# A minibinder at the surface of a Micrococcales epimerase/dehydratase

Target, an NAD-dependent epimerase/dehydratase family protein from Micrococcales: MVRHRGASAGAPAVGSPGGARMKVLVIGGTGAFASRVTAACLASGDDVMVVSRGQRATPADQQAGQRTDRTTERTDAGRPGALTWLQADRATLASHQREVEAFAPDAVVDAICFDAAGARLLAQVSASARRVVLISTVDVYGEEVGAEPVTEEREPAPVTPYARGKLAAERTLLDAVGPRATIVRPSHMLGRGFRTAGLWGRTEHVVARLCAGRPVAVLDGGRGVITPVWAGDVAAWVQASLTAPRADGEVVNAVGGEITTMRRYLEAIAAHLGVTPRLLPVPSTVVRDALGTAAQFAFHRPYSCAKAVRLLGHEPAGTLASMVAETVDAMPVRRLGVDTDLPPELLAADAAEDAIAEVVDRQARELAVVLAANDPR

Starting minibinder, 68 residues: MKTVSKETKDKMLEFAKENGITSASDVPDPPDEYKQFLKDKFVEFGLKEEDFGSFIVFLAELHFKNNR

In silico complex, binder last:
């Protein structure tokens, strides 16, 4: 157990070595994921400074404030944790360095670091911190990972600007702060404030079509492997890493404990909605040829959380059913053909799905004719 | 959508090249924070924020043109 110098210097030294209050800076700490880190640290009695642009928080951020009030009435460890908001763009954090230095964080979590320059700035504002946690991504492993669960020993092979930027940020931070860094690589996150994934990305279109009884395109009958993760489990691993010596300079996959398939994922969404899904198989080779590297979920995504469990001690609690339920229940209900201000991407995905359904139906009829006419039996 | 000038399209292509952006899907919908990060860089590069939607269309048109 490592004591924080700030806590030791300003707090009573006697009688509570393992219960010392931390000061945690959460960059992007009002966002869909990182608000959970903010809330967890406050509930543990830590003082938290969050950096974000807007004053209004997501519903999750508002719930974090409410939970802070409830948890601060637990007085067994001393005063309740305080939440301070630094309203700033992340890019301008250098101009707020005096405010960050006055806070003197014991730990920093950055959920919105997207390149090497961002990682240099993160290192610059983290001089007082004994732990600097960067939220990266499993996308750094690339697309051609095969079917075996990917571990952190796998050499990165990023193919998108997002993934390349995150990998550059990882390397820059590790070079700058060494064992103070911990790199967390989440997979597809589910929970309140997130969206279900489909062929066209993380949009509302899958839920909207299922609610309307309309077909959903699925690559190769849904055999594509995925490893969704509960955002609460990611936050628990991040919080554990703030004090875990075994996390020094380490990279961990923060991924779900259940490797599953796109088919089971879509069926779980449909089951939660109380509908029977109509899944339209589309060949992944055709989609990859037509869309190139843009084809989300055109390749297997099998990841292992074994290292995170071993080093940080948290077993993932999210199940496919529970993650889907939390995600879907928090999403706006979109009624195709009724609501007039639908997002352009929902309308485009809906039209593309209708066009695919037409092609699949035509192909099925034509193939049935060919098969009947040419039965070798 | 409003027509953007040839000078703006040329600058959009330079921005895309500098950032390794080859298709509209390289600007992912989630997370919103990454989309905002790209918008900020787009403006810093000297492009107008209101043209970011036109940039996405430009990438889609360029992809189809180059792959037909």
């Amino acid at each position: 157990m490592v004591r924080h110098r700030g806590a030791s210097a300003g707090a009573p030294a006697v009688g509570s070595p393992g219960g010392a209050r931390m000061k945690v800076l959460v960059i992007g700490g009002t966002g869909a994921f990182a608000s959970r880190v903010t809330a967890a640290c406050l509930a543990s009695g830590d003082d938290v400074m969050v950096v974000s642009r807007g004053q209004r928080a997501t519903p999750a951020d508002q719930q974090a404030g409410q939970r802070t009030d409830r948890t601060t009435e637990r007085t067994d460890a001393g005063r309740p944790g305080a939440l301070t908001w630094l309203q700033a763009d992340r890019a301008t954090l250098a101009s707020h360095q005096r405010e960050v230095e006055a806070f003197a964080p014991d730990a920093v979590v950055d959920a919105i670091c997207f390149d090497a320059a961002g990682a240099r700035l993160l290192a610059q504002v983290s001089a007082s911190a004994r732990r600097v946690v960067l939220i990266s991504t499993v996308d750094v492993y690339g697309e051609e990972v095969g079917a075996e669960p990917v571990t952190e020993e796998r050499e990165p092979a990023p193919v998108t600007p997002y993934a390349r930027g995150k990998l550059a940020a990882e390397r820059t931070l590790l070079d700058a702060v060494g064992p103070r860094a911990t790199i967390v690589r989440p997979s597809h996150m589910l929970g309140r404030g997130f969206r279900t994934a489909g062929l066209w990305g993380r949009t509302e279109h899958v839920v909207a079509r299922l609610c309307a009884g309309r077909p959903v395109a699925v690559l190769d009958g849904g055999r594509g492997v995925i490893t969704p993760v509960w955002a609460g489990d990611v936050a628990a691993w991040v919080q554990a890493s703030l004090t875990a010596p075994r996390a020094d300079g380490e990279v961990v996959n923060a991924v779900g404990g259940e490797i599953t398939t796109m088919r089971r994922y879509l069926e779980a969404i449909a089951a939660h909605l109380g509908v029977t899904p109509r899944l339209l198989p589309v060949p992944s080779t055709v989609v990859r040829d037509a869309l190139g590297t843009a084809a989300q979920f055109a390749f297997h995504r099998p990841y292992s959380c074994a290292k995170a469990v071993r080093l940080l001690g948290h077993e993932p609690a999210g199940t496919l059913a529970s993650m889907v339920a939390e995600t879907v229940d928090a999403m706006p209900v979109r009624r195709l053909g009724v609501d007039t201000d639908l997002p352009p991407e929902l309308l485009a995905a809906d039209a593309a799905e209708d066009a695919i359904a037409e092609v699949v139906d035509r192909q099925a009829r034509e193939l049935a004719v060919v098969l009947a006419a040419n039965d070798p039996r | 959508m409003k027509t953007v000038s040839k000078e703006t399209k040329d600058k959009m292509l330079e921005f895309a090249k500098e950032n390794g952006i080859t298709s509209a899907s390289d600007v992912p919908d989630p997370p919103d924070e990454y989309k905002q990060f790209l918008k900020d860089k787009f403006v810093e590069f000297g492009l107008k924020e209101e043209d970011f939607g036109s940039f996405i269309v430009f990438l889609a048109e360029l992809h189809f043109k180059n792959n037909r």

The site combined a nonpolar patch, target I112, F114, P161 and Y162, with several arginines. From the binder's third helix, E33, Y34 and F37 gathered around target F114, while D32 and D40 formed salt bridges with target R195 and R53, respectively. The second helix lay against target P161 and A294. Every structure and binding effect described here was computed, not measured.

## 1. D26→S

Binder D26, in the second helix, rested against target P161. The change to serine was flagged as probably neutral for predicted affinity.

S26 kept no steady contact, and the pose shifted, with binder D29 replacing P30 against target R202. The aspartate's contact seemed dispensable. The starting design remained the incumbent.

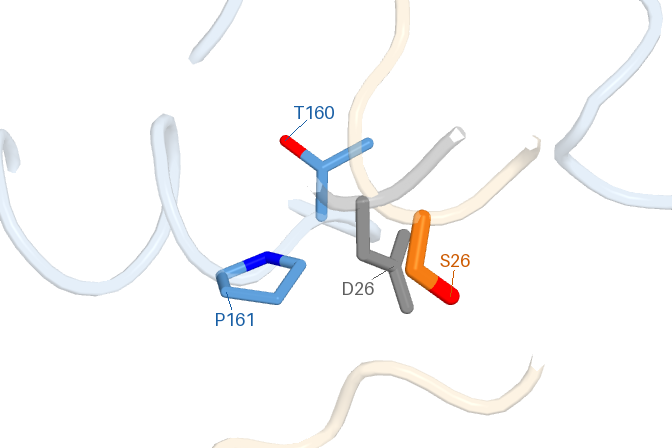
Binder D26→S near target T160 and P161, with the old side chain gray, the new one orange and target residues blue. Only one of the repeated predictions is pictured each time, with dashes for its possible hydrogen bonds; the discussion ignores those that don't recur across predictions.

## 2. D29→P and F37→I

Binder D29, in the second helix, lay near the like-charged target E345, and binder F37 leaned on target F114 and D115. With proline and isoleucine in their places, the binder ended up with far worse predicted binding.

No reliable pose emerged. Proline may have distorted the helix, or isoleucine may have failed to replace the aromatic ring.

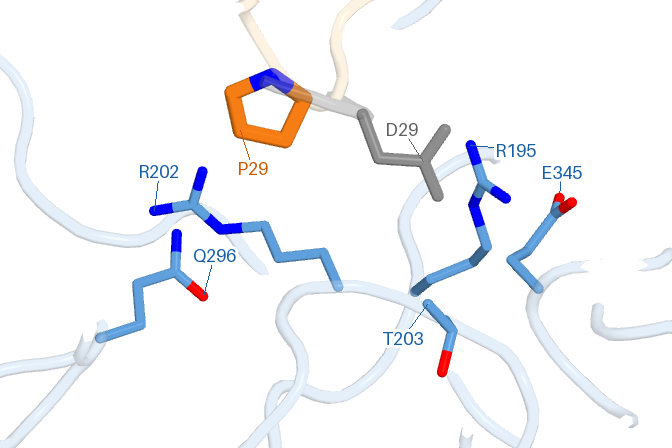
Binder D29→P, laid onto the earlier pose, near target R195, R202 and E345.

## 3. Q36→Y

Binder Q36, in the third helix, lay against target R53. With tyrosine there, the binder was predicted to hold the target less firmly.

Y36 only grazed target R53 and Q55, although binder D32 and E33 gained salt bridges to target R56. The rigid ring perhaps fitted alongside the arginine less well than flexible glutamine.

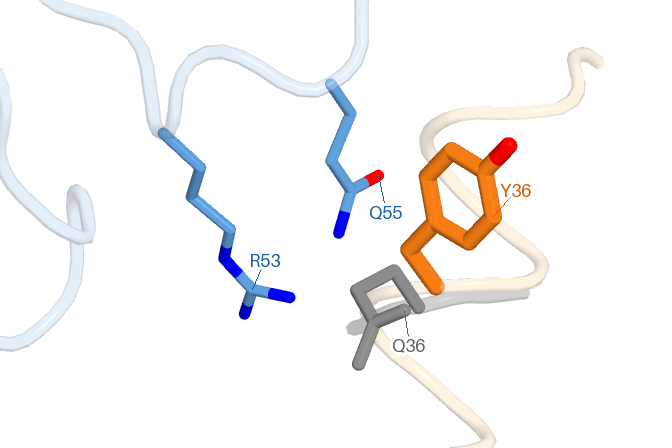
Binder Q36→Y beside target R53 and Q55.

## 4. E33→L and Y34→L

Binder E33 contacted target I112 and F114. Binder Y34 met target F114 and Y162, hydrogen-bonding to the latter's backbone. Applied together, the two leucines were predicted to be severely detrimental to binding.

The variant could not be placed with confidence. Leucine offers neither tyrosine's ring nor its hydroxyl, a plausible cause, though neither change was tested alone.

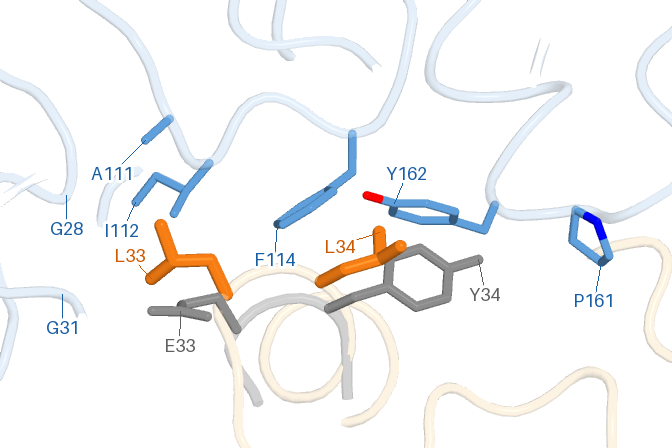
Binder E33→L and Y34→L, laid onto the earlier pose, near target I112, F114 and Y162.

## 5. N19→M and D29→S

Binder N19, in the first helix, brushed target P161, while binder D29 sat close to target E345. Benchmarked against the incumbent, this variant ranked higher for predicted binding, and both changes were carried forward.

M19 still only brushed target P161, and S29 lightly touched target R202. Relief of repulsion between carboxylates was a likely explanation, although methionine may have contributed.

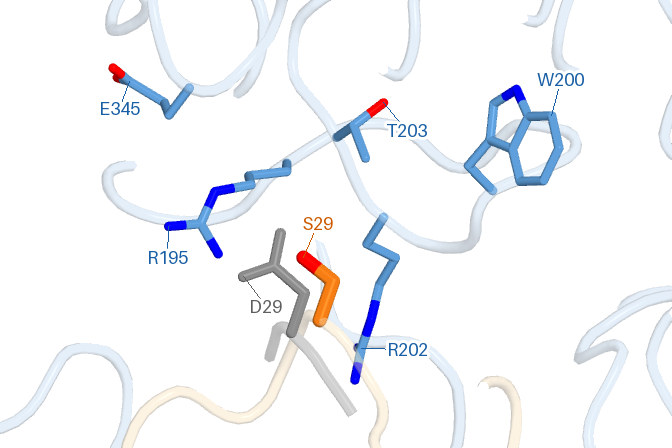
Binder D29→S near target R195, R202 and E345.

## 6. S25→Y and E33→Y

Binder S25, in the second helix, touched target A294 and hydrogen-bonded to the backbone of target L291. Binder E33 lay on target I112 and F114. Under the two tyrosines, predicted affinity went down.

Y25 contacted target L291 and A294 without the hydrogen bond. Y33 kept the old contacts and bonded to the backbone of target G31, and binder K41 paired with target D115. However, binder P30, P31 and D32 lost their respective contacts with target R202, Y162 and R195. The added bulk may have displaced that stretch.

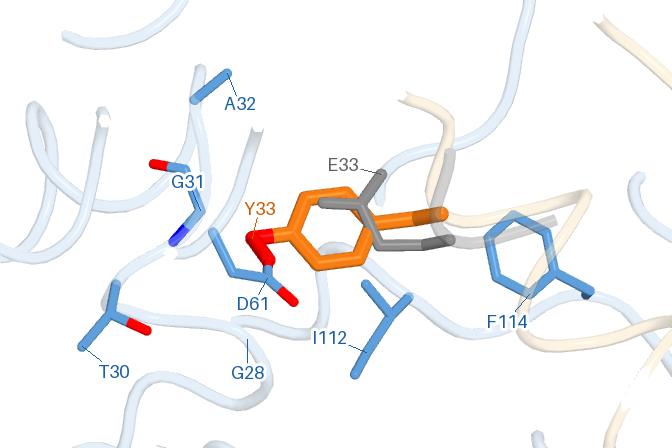
Binder E33→Y near target G31, I112 and F114.

## 7. P30→V and E33→R

Binder P30, in the loop before the third helix, rested on target R202, and binder E33 on target I112 and F114. The pair of changes was flagged for a predicted loss of affinity.

V30 scarcely reached target R202, whereas R33 preserved the glutamate's packing. A looser loop contact was one possible cause, though the charge reversal could not be excluded.

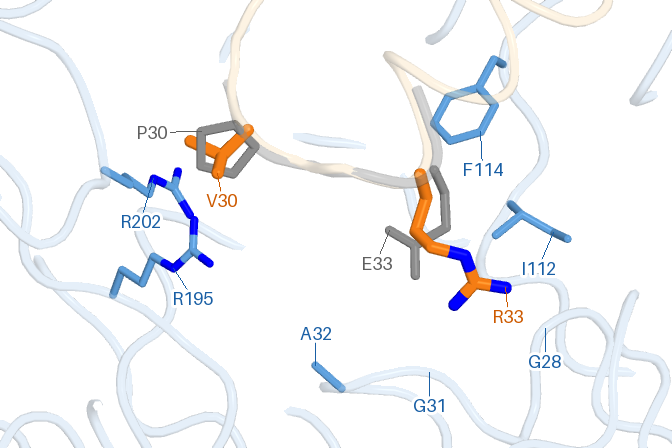
Binder P30→V and E33→R near target I112, F114 and R202.

## 8. I21→L and E33→N

Binder I21, in the loop after the first helix, grazed target P161, and binder E33 met target I112 and F114. As for leucine and asparagine at these positions, the modelled binder ended up binding about as well as before, and neither was kept.

L21 settled against target P161 and N33 retained the old contacts, but binder D32 lost its salt bridge to target R195. A gain and a loss may have cancelled.

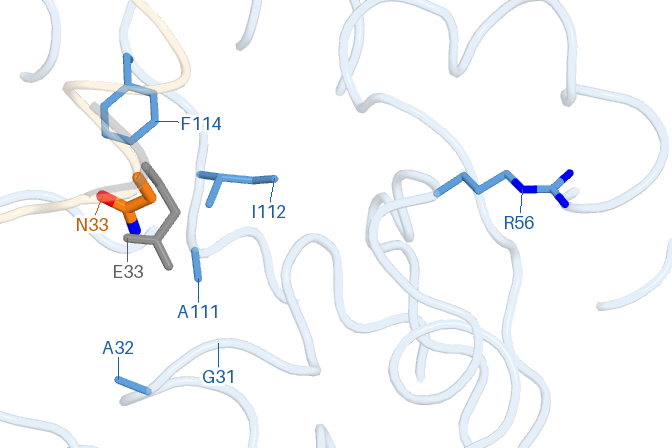
Binder E33→N near target R56, I112 and F114.

## 9. Q36→S and F37→G

Binder Q36 contacted target R53, and its neighbour F37 lay against target F114 and D115. With serine and glycine substituted, the binder was expected to hold the target far less firmly.

There was no dependable pose to inspect. Both changes removed packing surface, and glycine may also have destabilized the third helix.

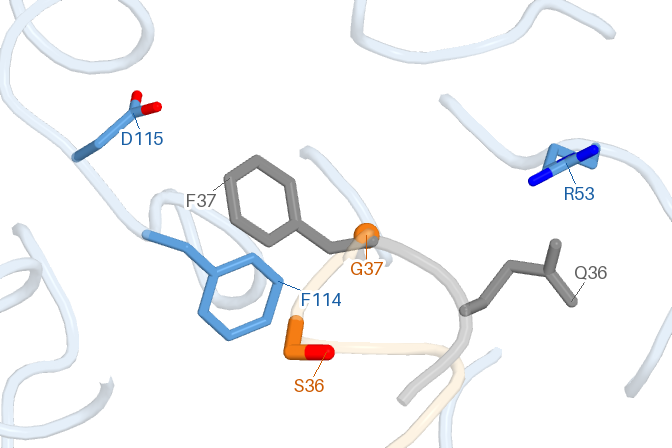
Binder Q36→S and F37→G, laid onto the earlier pose, near target R53, F114 and D115.

## 10. F37→S and H63→M

Binder F37 leaned on target F114 and D115. Binder H63, in the fourth helix, contacted target A290 and L291 and hydrogen-bonded to the backbone of target D289 and A290. In this binder, the changes were predicted to be highly detrimental to binding.

The binding mode became uncertain. Serine lacks the aromatic surface, and methionine cannot reproduce histidine's hydrogen bonds, so either loss could have been responsible.

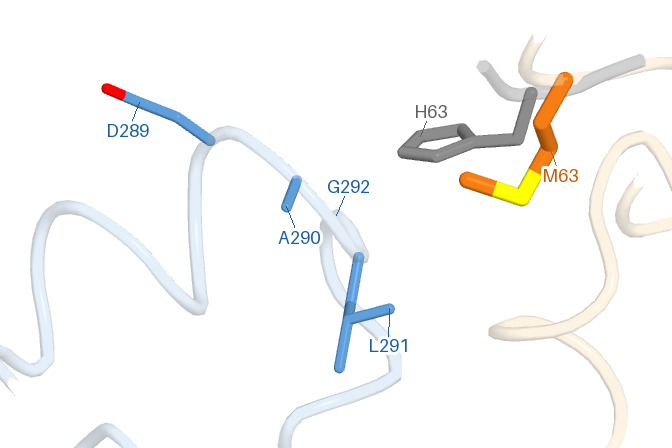
Binder H63→M near target D289, A290 and L291.

## 11. I21→L and F64→R

Binder I21 made only glancing contact with target P161, as did binder F64, in the fourth helix, with target A290. Compared with the incumbent, the variant ranked higher for computed binding, and both changes were retained.

L21 again fitted against target P161, while R64 had no steady partner. Leucine's branching may suit the proline ring better, but its effect was not separated from that of exchanging a little-used hydrophobic group for a charged one.

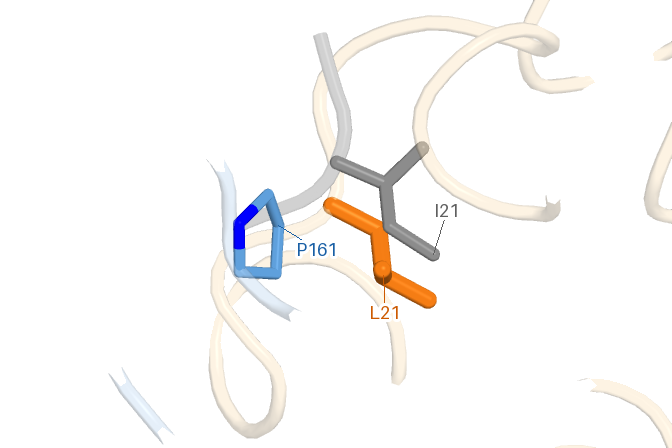
Binder I21→L beside target P161.

## 12. P30→E and E33→R

Binder P30 still lay against target R202, and binder E33 against target I112 and F114. Under these changes, predicted affinity held roughly steady, and the incumbent stayed.

Both new side chains preserved those contacts, though binder D32 lost a salt bridge that it had made with target R56 in the incumbent. Since variant 7 also carried R33, glutamate seemed a better neighbour than valine for the positive target R202, although the backgrounds differed.

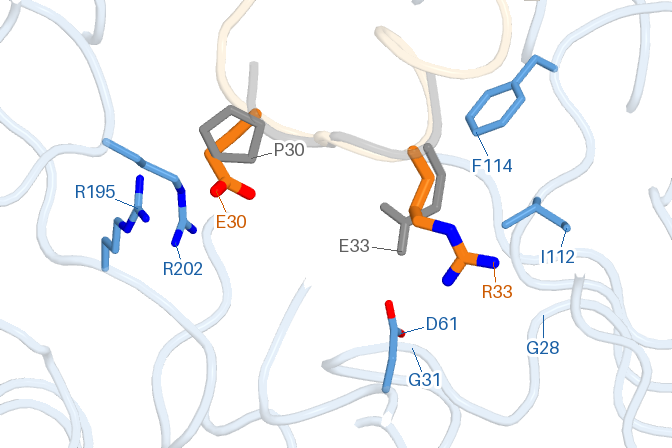
Binder P30→E and E33→R near target I112, F114 and R202.

## 13. P28→Q

Binder P28, in the second helix, had no consistent contact with the target. Its change to glutamine was flagged for a predicted gain in affinity and was carried forward.

Q28 merely brushed target E345. Binder P30 moved from target R202 to Y162, binder D32 lost its bridge to target R56, and binder Y34 lost its hydrogen bond to the target Y162 backbone. These contacts did not readily explain the gain. Removing proline may have let the helix adopt a more favorable shape.

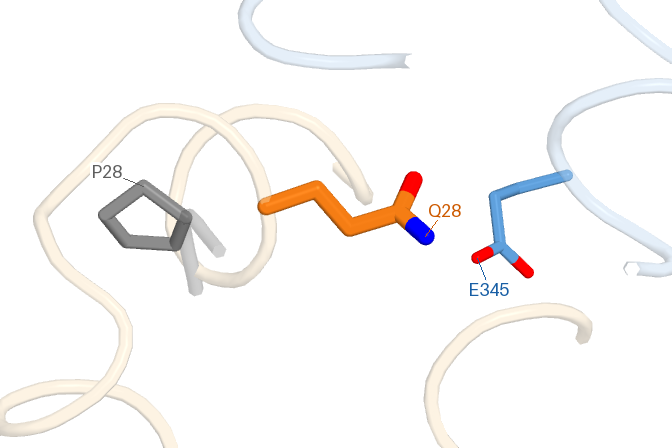
Binder P28→Q near target E345.

## 14. M19→Y and D26→S

Binder M19 skimmed target P161, while binder D26 pressed against it. Given tyrosine and serine at these positions, the binder ended up binding worse in the prediction.

Y19 remained a marginal contact, and S26 again had no steady partner. Because D26→S alone had been about neutral, suspicion fell on tyrosine, although the aspartate could have mattered more in this background.

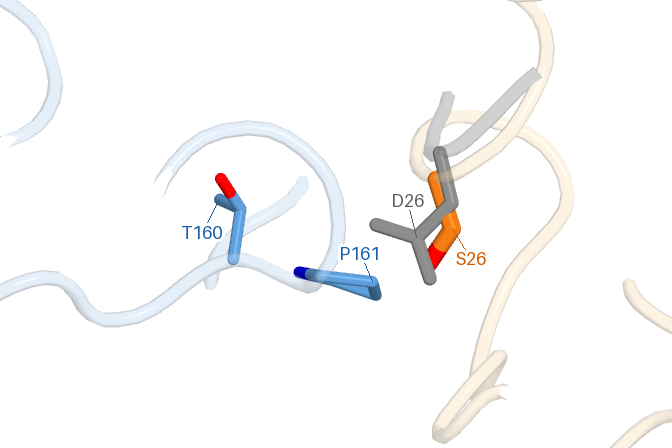
Binder D26→S beside target T160 and P161.

## 15. E33→K and F37→V

Binder E33 and F37 both touched target F114, and also target I112 and D115, respectively. With lysine and valine there, the modelled binder held the target much less firmly.

No trustworthy pose was obtained. A positive charge at binder position 33 had been accommodated in variant 12, making loss of the phenylalanine the likelier cause.

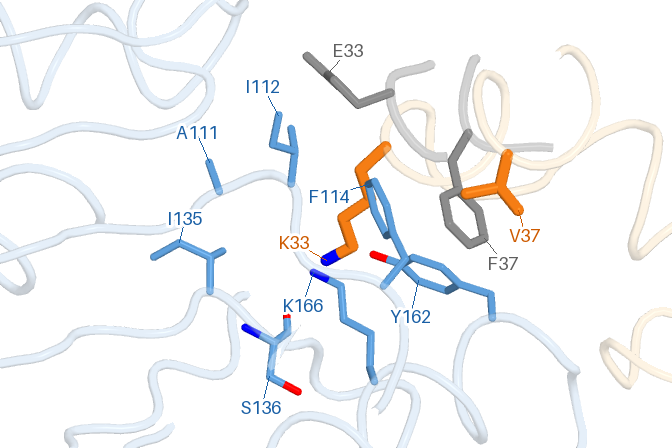
Binder E33→K and F37→V, laid onto the earlier pose, near target I112, F114 and Y162.

## What the target asks of a binder

Variant 13 was the best overall. It carried N19→M, I21→L, P28→Q, D29→S and F64→R, had a confidently modelled interface, and ranked far above the start for predicted binding.

Final sequence: MKTVSKETKDKMLEFAKEMGLTSASDVQSPPDEYKQFLKDKFVEFGLKEEDFGSFIVFLAELHRKNNR

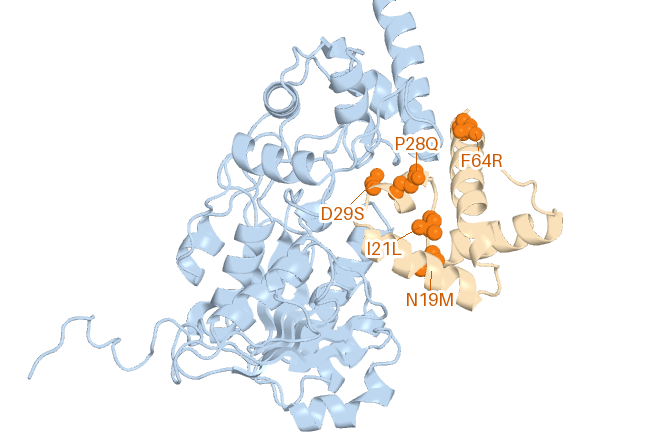
The final complex, with the target pale blue, the binder pale orange and side chains that differ from the start as orange spheres.

The predictions favored aromatic residues at binder positions 34 and 37, against target F114. Every variant lacking either ring fared far worse, although each also carried a second change. Around this core, they favored acidic binder D32 and D40 opposite target R195 and R53, and glutamine over tyrosine at position 36. Position 33 appeared more permissive, since glutamate, asparagine and arginine all maintained its packing.

Elsewhere, the preferred binder placed L21 against target P161, a small S25 against target A294, P30 and P31 against target Y162, and a hydrogen-bonding H63 at the target L291 backbone. It had glutamine instead of proline at position 28, and an uncharged S29 that bonded to target Q296. On the evidence of paired changes, the predictions argued against an acid at binder position 29 near target E345, tyrosine at 19, 25 or 33, valine at 30 and, above all, small or aliphatic replacements for the aromatic core.